User: The target is a GCN5-related N-acetyltransferase from Pseudomonadota: MSKNLEPQLIPATGDDYSTIQNLARFYVYDMSRYCGFLPDWECPEDGLYEAYDFKSYFIEKDRYPFLIRVNNELAGFVLVNKVGFIPDIDWNVGEFFITAKFQHRGIGQKIAQQLWQRYPGKWQVSVLPQNESGLQFWRKTINKFTKNQFNETTKKVAYDANNPRIIFSFTT

The starting design is a 70-residue minibinder: MKRRRRARRRRARMQELLDWFEGLSEEDQAVVNEALARHAKRKGLSMAPDNFASFLLDNPEEVAEALRAR

The predicted pose of the binder on its target:
């Protein structure tokens, strides 16, 4: 039943740092499906995908970590900040990950809706074009939430010129 | 109140530094990008705008040294 899969978006604390770092390895693995052909995305020789260090989300202001739970089971994380590729945003979705068990079940869409309802303002979401699954997910989810009231643009990034970003912006 | 004001000033300064970087020559951008890449690798950071802005804001001497050394 859809009620049994109602996810919870839960603010994370410093006690959750190691949990999020553990999940982040699977996040990188999952992204390698599309981004793995880019430079520096090779599987390490020891087979251990390295997570980015998200410590800043637990010690800096204007960085907001969340856990996702479904029926009290850990189901992913969301990391939100306030710096994006366009000016004058209130919120940027920095990282967004749903574990494999809960993917393709509407969980990500429900979490994004909770996030945008709970934190009103001007939002940005950016996607690497190589992440085709993520691009389809965000375009569909944002379109549904905003009733097609969003901007989508592609922007060359000066510090990463070979990997432009597809940028969604909208107000909630 | 003071915490909110400091946070707003930090974000505003981060945006100013990102704008400054975008206005650099391609040669100077490449120098700063190499410094950023080394910093990001040392710290395990992605090449996200918030991490880049924090690098520019929190490491002005490293950025200045990179530009002088070219």
């Amino acid at each position: 039943m859809s009620k049994n899969l109602e996810p919870q978006l839960i603010p994370a604390t410093g006690d959750d740092y190691s949990t999020i770092q553990n999940l982040a390895r699977f996040y990188v693995y999952d992204m390698s499906r599309y981004c793995g052909f880019l430079p520096d995305w090779e599987c390490p020789e020891d087979g251990l995908y390295e997570a980015y260090d998200f410590k800043s989300y637990f010690i800096e202001k204007d960085r907001y970590p969340f856990l996702i739970r479904v029926n009290n089971e850990l189901a992913g994380f969301v990391l939100v900040n306030k710096v994006g590729f366009i000016p004058d945003i209130d919120w940027n979705v920095g990282e967004f990950f749903i574990t494999a068990k809960f993917q393709h079940r509407g969980i990500g869409q429900k979490i994004a809706q909770q996030l945008w309802q709970r934190y009103p303002g001007k939002w940005q979401v950016s996607v690497l074009p190589q992440n085709e699954s993520g691009l389809q997910f965000w375009r569909k989810t944002i379109n549904k939430f905003t009733k097609n009231q969003f901007n989508e643009t592609t922007k060359k990034v000066a510090y990463d010129a070979n990997n432009p970003r597809i940028i969604f912006s909208f107000t909630t | 109140m003071k915490r909110r004001r400091r946070a707003r000033r930090r974000r505003a300064r981060m945006q100013e530094l990102l704008d400054w970087f975008e206005g650099l020559s391609e040669e100077d951008q490449a120098v700063v990008n190499e410094a950023l890449a080394r910093h990001a690798k040392r710290k395990g950071l992605s090449m996200a705008p918030d991490n880049f802005a924090s690098f520019l804001l929190d490491n002005p001497e490293e950025v200045a040294e990179a530009l002088r050394a070219r």

How does it sit?

Model: Binder Phe21, Asn33, Leu36 and Phe52 gather around target Tyr159, in a loop. The binder's third helix meets target Arg63, Asn81 and Val83 to Phe85, while its first reaches target Lys61, Asp62 and Lys82. None of these binders has been made or assayed; structures and outcomes alike are predictions.

User: The first trial puts glutamine in place of Arg11, which salt-bridges target Asp62 beside target Lys82. Would it outcompete the start?

Model: Plausibly not; they look evenly matched in the prediction. Gln11 only grazes those residues. Losing the bridge may be offset by less repulsion from target Lys82.

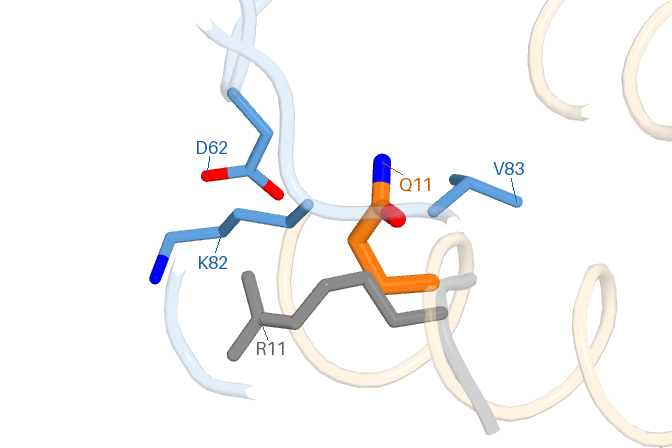
Glutamine (orange) in place of Arg11 (gray), with target Asp62, Lys82 and Val83 (blue). Throughout, dashed lines are the polar contacts of just the one model drawn; the description keeps to bonds found in a majority of the models.

User: Second-helix Asn33 touches target Tyr159 and hydrogen-bonds to target Ala158's backbone. Does aspartate in its place make a stronger partner?

Model: No, a far weaker one is predicted, with no reliable placement. A negative charge probably sits poorly against this loop.

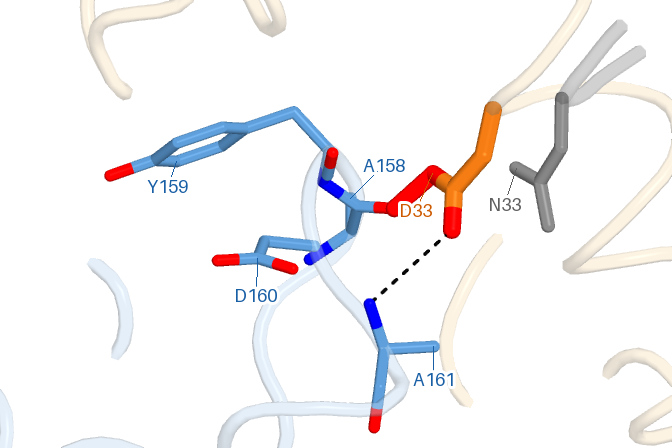
Aspartate in place of Asn33, with target Ala158 to Ala161.

User: Take leucine in place of Ala7, which grazes target Asp62, and tryptophan in place of Phe21, which rests on target Ala158 and Tyr159. Is this first-helix pair stronger, weaker or unchanged?

Model: Far weaker, as modelled, and its position is uncertain. Tryptophan may crowd the loop, but neither substitution is isolated.

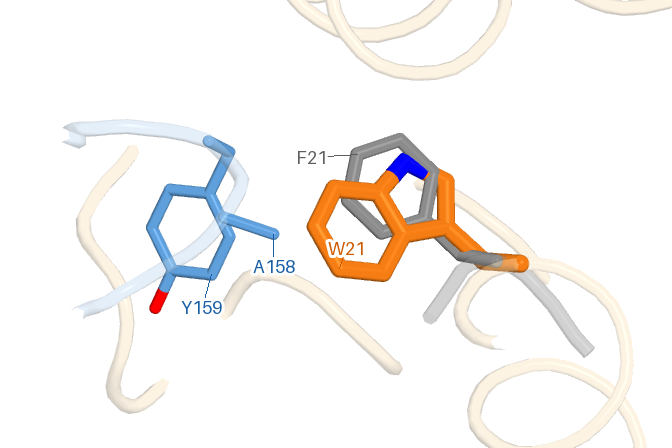
Tryptophan in place of Phe21, overlaid on the earlier pose, with target Ala158 and Tyr159.

User: Third-helix Pro49 lies against target Val83, Gly84 and Phe85. Does valine in its place lose affinity?

Model: Yes, predicted affinity falls, and no dependable pose emerges. Proline's ring may both fit this loop and steady the helix's start.

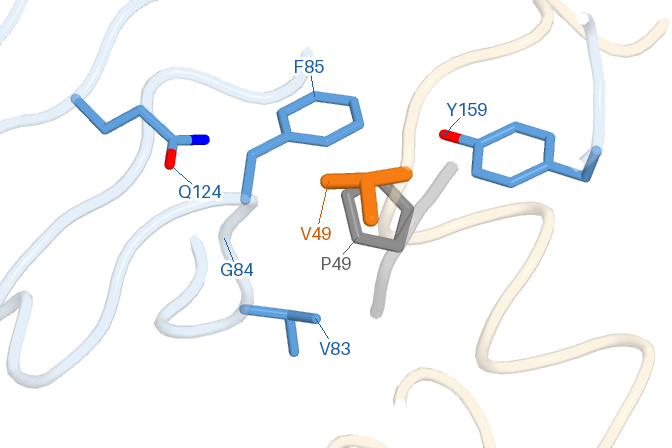
Valine in place of Pro49, with target Val83, Gly84 and Phe85.

User: Second-helix Lys43 brushes target Asp53; third-helix Asp50 salt-bridges target Arg63 and hydrogen-bonds to target Asn81. Would glutamate in place of Lys43 with tyrosine in place of Asp50 outcompete the start?

Model: No, it is predicted to lose heavily, with unresolved contacts. Tyrosine's bulk or glutamate's repulsion from target Asp53 could be responsible.

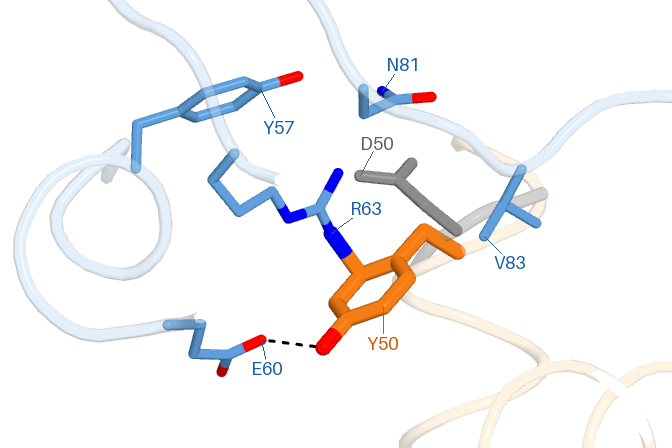
Tyrosine in place of Asp50, with target Arg63, Asn81 and Val83.

User: Third-helix Asn51 hydrogen-bonds to target Arg63. Does glutamate in its place give the target a stronger partner?

Model: No, a much weaker one is expected, with no trustworthy pose. Despite its complementary charge, glutamate may be too long here.

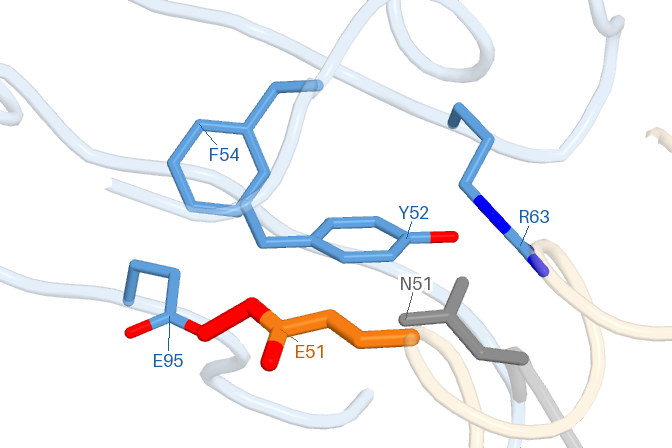
Glutamate in place of Asn51, with target Tyr52, Arg63 and Glu95.

User: Sort glycine in place of Ala48, a loop residue skimming target Tyr159: stronger binder, weaker binder or no change.

Model: Weaker binder, by prediction. Its placement is unclear; glycine may loosen the binder's loop.

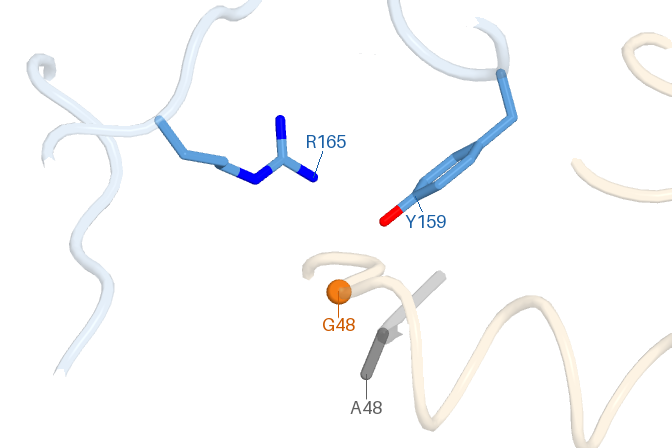
Glycine in place of Ala48, with target Tyr159 and Arg165.

User: Combine that glycine with leucine in place of Met47, a loop residue lightly touching target Tyr159 and Arg165. Is affinity lost against the start?

Model: Yes, computed affinity drops sharply, without a settled pose. Glycine alone costs less, suggesting that leucine adds harm.

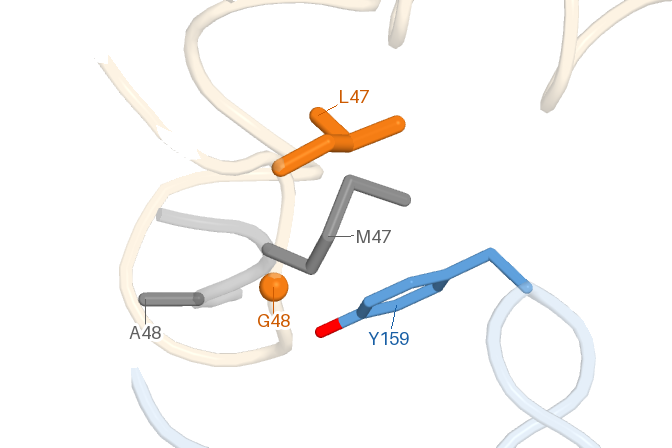
Leucine and glycine in place of Met47 and Ala48, overlaid on the earlier pose, with target Tyr159.

User: Would valine in place of Met47, alone, outcompete the start?

Model: No, it is expected to lose badly, and cannot be placed reliably. Methionine's light contacts explain little, though branching may distort the binder's loop.

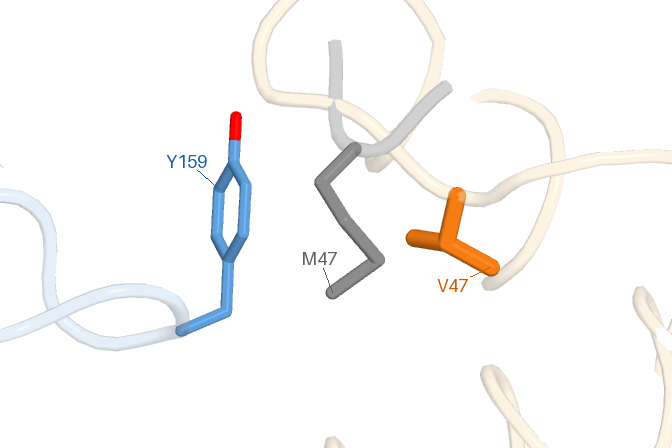
Valine in place of Met47, overlaid on the earlier pose, with target Tyr159.

User: Second-helix Leu36 leans on target Tyr159. Does phenylalanine in its place make a stronger partner?

Model: Yes, a stronger one is predicted, and it becomes the current lead. Phe36 meets the same tyrosine, perhaps more fully with its aromatic ring.

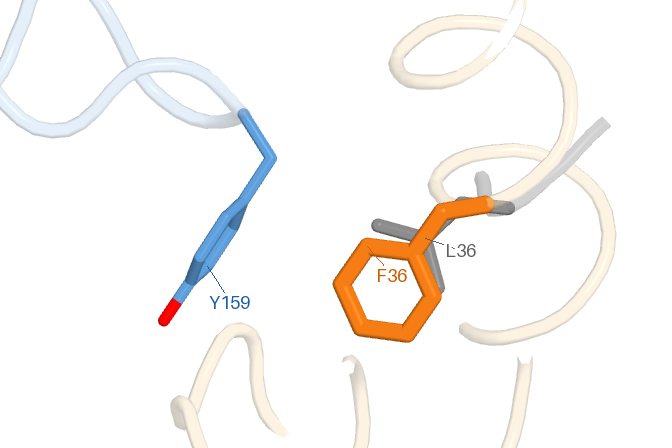
Phenylalanine in place of Leu36, with target Tyr159.

User: Here Met47 grazes target Tyr159, Asp160 and Arg165. Is arginine in its place stronger, weaker or no change?

Model: No appreciable change in predicted binding, so methionine stays. Arg47 salt-bridges target Asp160, and its backbone hydrogen-bonds to target Arg165. A long, flexible side chain seems acceptable.

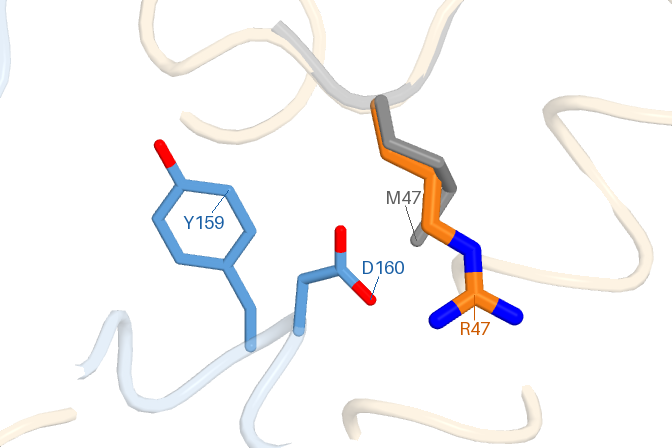
Arginine in place of Met47, with target Tyr159 and Asp160.

User: Ala48 skims target Tyr159, and third-helix Phe52 presses against it. Does lysine in place of Ala48 with tyrosine in place of Phe52 lose affinity?

Model: No, modelled affinity is roughly preserved; the current lead stands. Lys48 salt-bridges target Glu95 and hydrogen-bonds to target Gly94's backbone, binder Ser46 also bonds to that glutamate, and Tyr52 keeps the packing. The cost of shedding water may cancel the new bonds.

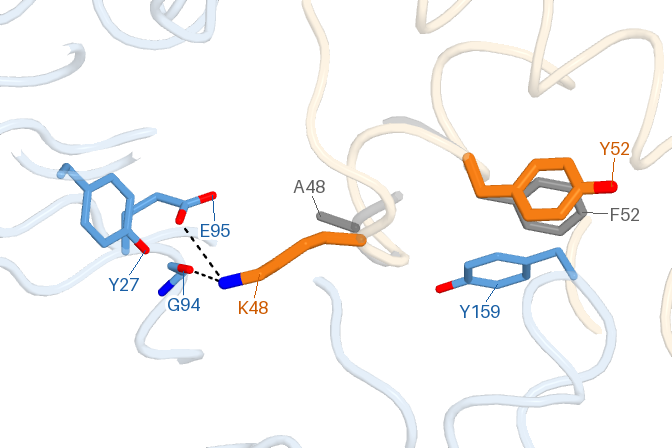
Lysine and tyrosine in place of Ala48 and Phe52, with target Gly94, Glu95 and Tyr159.

User: In the first helix, Arg3 lies near target Lys61, while Gln15 has no consistent contact. Would serine in place of Arg3 with arginine in place of Gln15 outcompete the current lead?

Model: Yes, it is predicted to, and both carry forward. Ser3 just brushes target Lys61, Arg15 finds no lasting partner, and binder Arg11's charge is no longer close to target Lys82's. Reduced repulsion may help, though neither substitution can be credited alone.

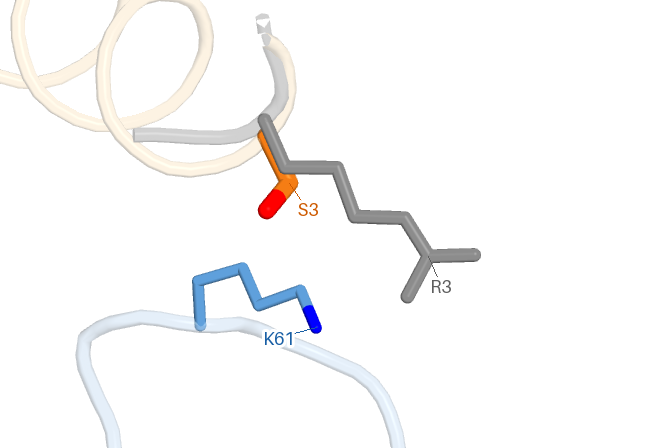
Serine in place of Arg3, with target Lys61.

User: Lys43 still brushes target Asp53, and Asp50 bonds to target Arg63 and Asn81. Does arginine in place of Lys43 with glutamine in place of Asp50 make a stronger partner?

Model: No, a roughly equivalent one is predicted, so neither is kept. Arg43 stays peripheral. Gln50 retains the packing and hydrogen-bonds to the backbone of target Lys82 and Val83, possibly compensating for the lost salt bridge.

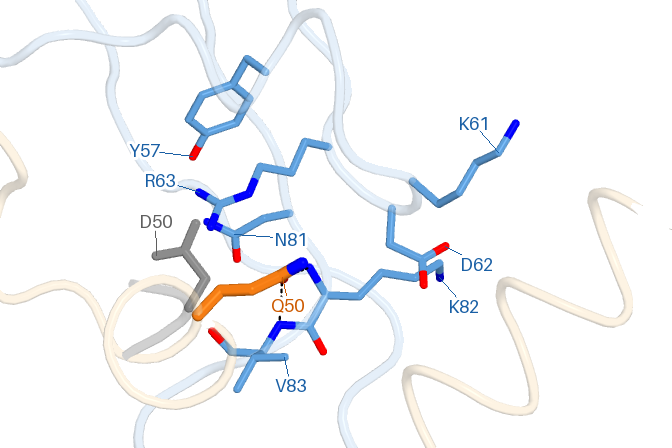
Glutamine in place of Asp50, with target Arg63, Asn81, Lys82 and Val83.

User: Sort alanine in place of Asn33, which bonds to target Ala158 and touches target Tyr159: stronger, weaker or unchanged.

Model: Far stronger, by prediction, making it the current lead. Ala33 loses the hydrogen bond but still meets target Tyr159, which gains packing from binder Phe21 and a hydrogen bond from binder Met47's backbone, previously bonded to target Arg165. A small, uncharged side chain probably lets the tyrosine settle in.

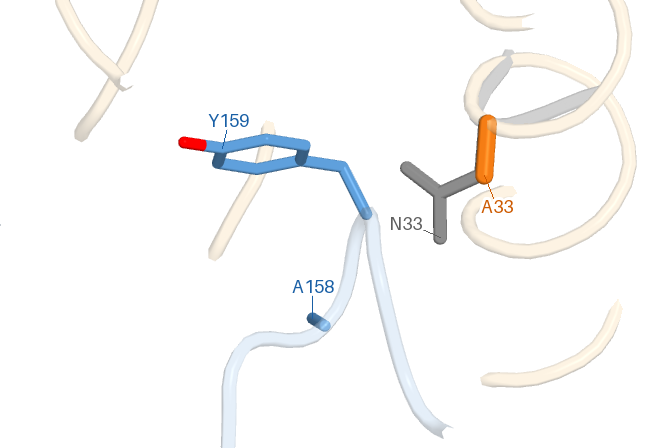
Alanine in place of Asn33, with target Ala158 and Tyr159.

User: Second-helix Lys41 salt-bridges target Asp40. Does arginine in its place lose affinity?

Model: No, computed affinity is about the same, and lysine stays. Arg41 forms the same bridge, so either positive residue seems to serve.

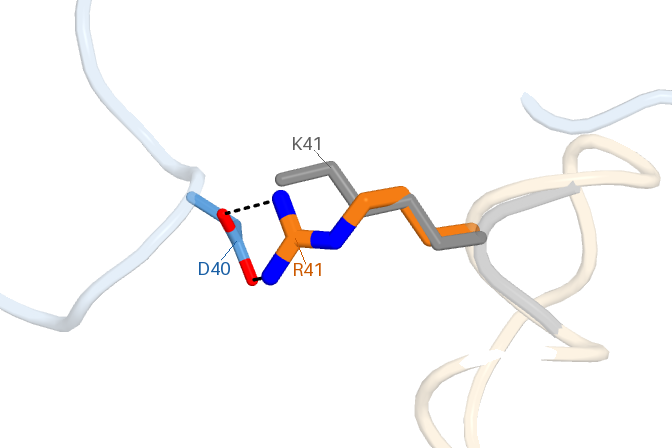
Arginine in place of Lys41, with target Asp40.

User: Arg11 salt-bridges target Asp62, and loop residue Ser46 rests on target Tyr52. Would asparagine in place of Arg11 with glutamine in place of Ser46 outcompete the current lead?

Model: No, it is predicted to lose by a wide margin. Asn11 hydrogen-bonds to target Asp62 and Gln46 to target Glu95, but the bonds from binder Met47 to target Tyr159 and binder Asn51 to target Arg63 disappear. Either substitution might shift the interface.

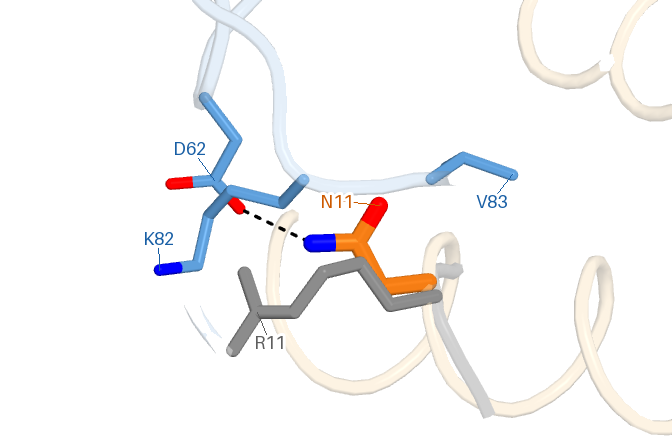
Asparagine in place of Arg11, with target Asp62, Lys82 and Val83.

User: Which design ranks highest?

Model: The one carrying Ser3, Arg15, Ala33 and Phe36, predicted to bind far better than the start, with a confidently modelled interface: MKSRRRARRRRARMRELLDWFEGLSEEDQAVVAEAFARHAKRKGLSMAPDNFASFLLDNPEEVAEALRAR

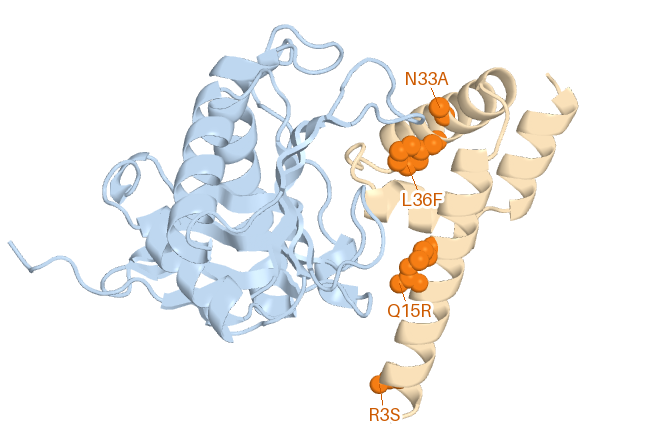
The final complex, with the target pale blue, the binder pale orange and side chains differing from the start as orange spheres.

User: What does this target want from a binder?

Model: The predictions favor a nonpolar enclosure for target Tyr159: phenylalanines at binder positions 21, 36 and 52, and a small alanine at 33. They favor binder Pro49 against target Val83 to Phe85, and modestly sized polar residues, binder Asp50, Asn51 and Ser54, around target Arg63. Binder position 47 suits a long, flexible side chain, and 41 takes either lysine or arginine opposite target Asp40.

They disfavor aspartate at binder position 33, glutamate at 51, glycine at 48, and valine at 47 or 49. Leucine at 47, bulkier residues at 21, 46 or 50, and positive charge beside target Lys61 are suspect only from paired substitutions. Extra salt bridges around the binder's loop bring no clear predicted gain.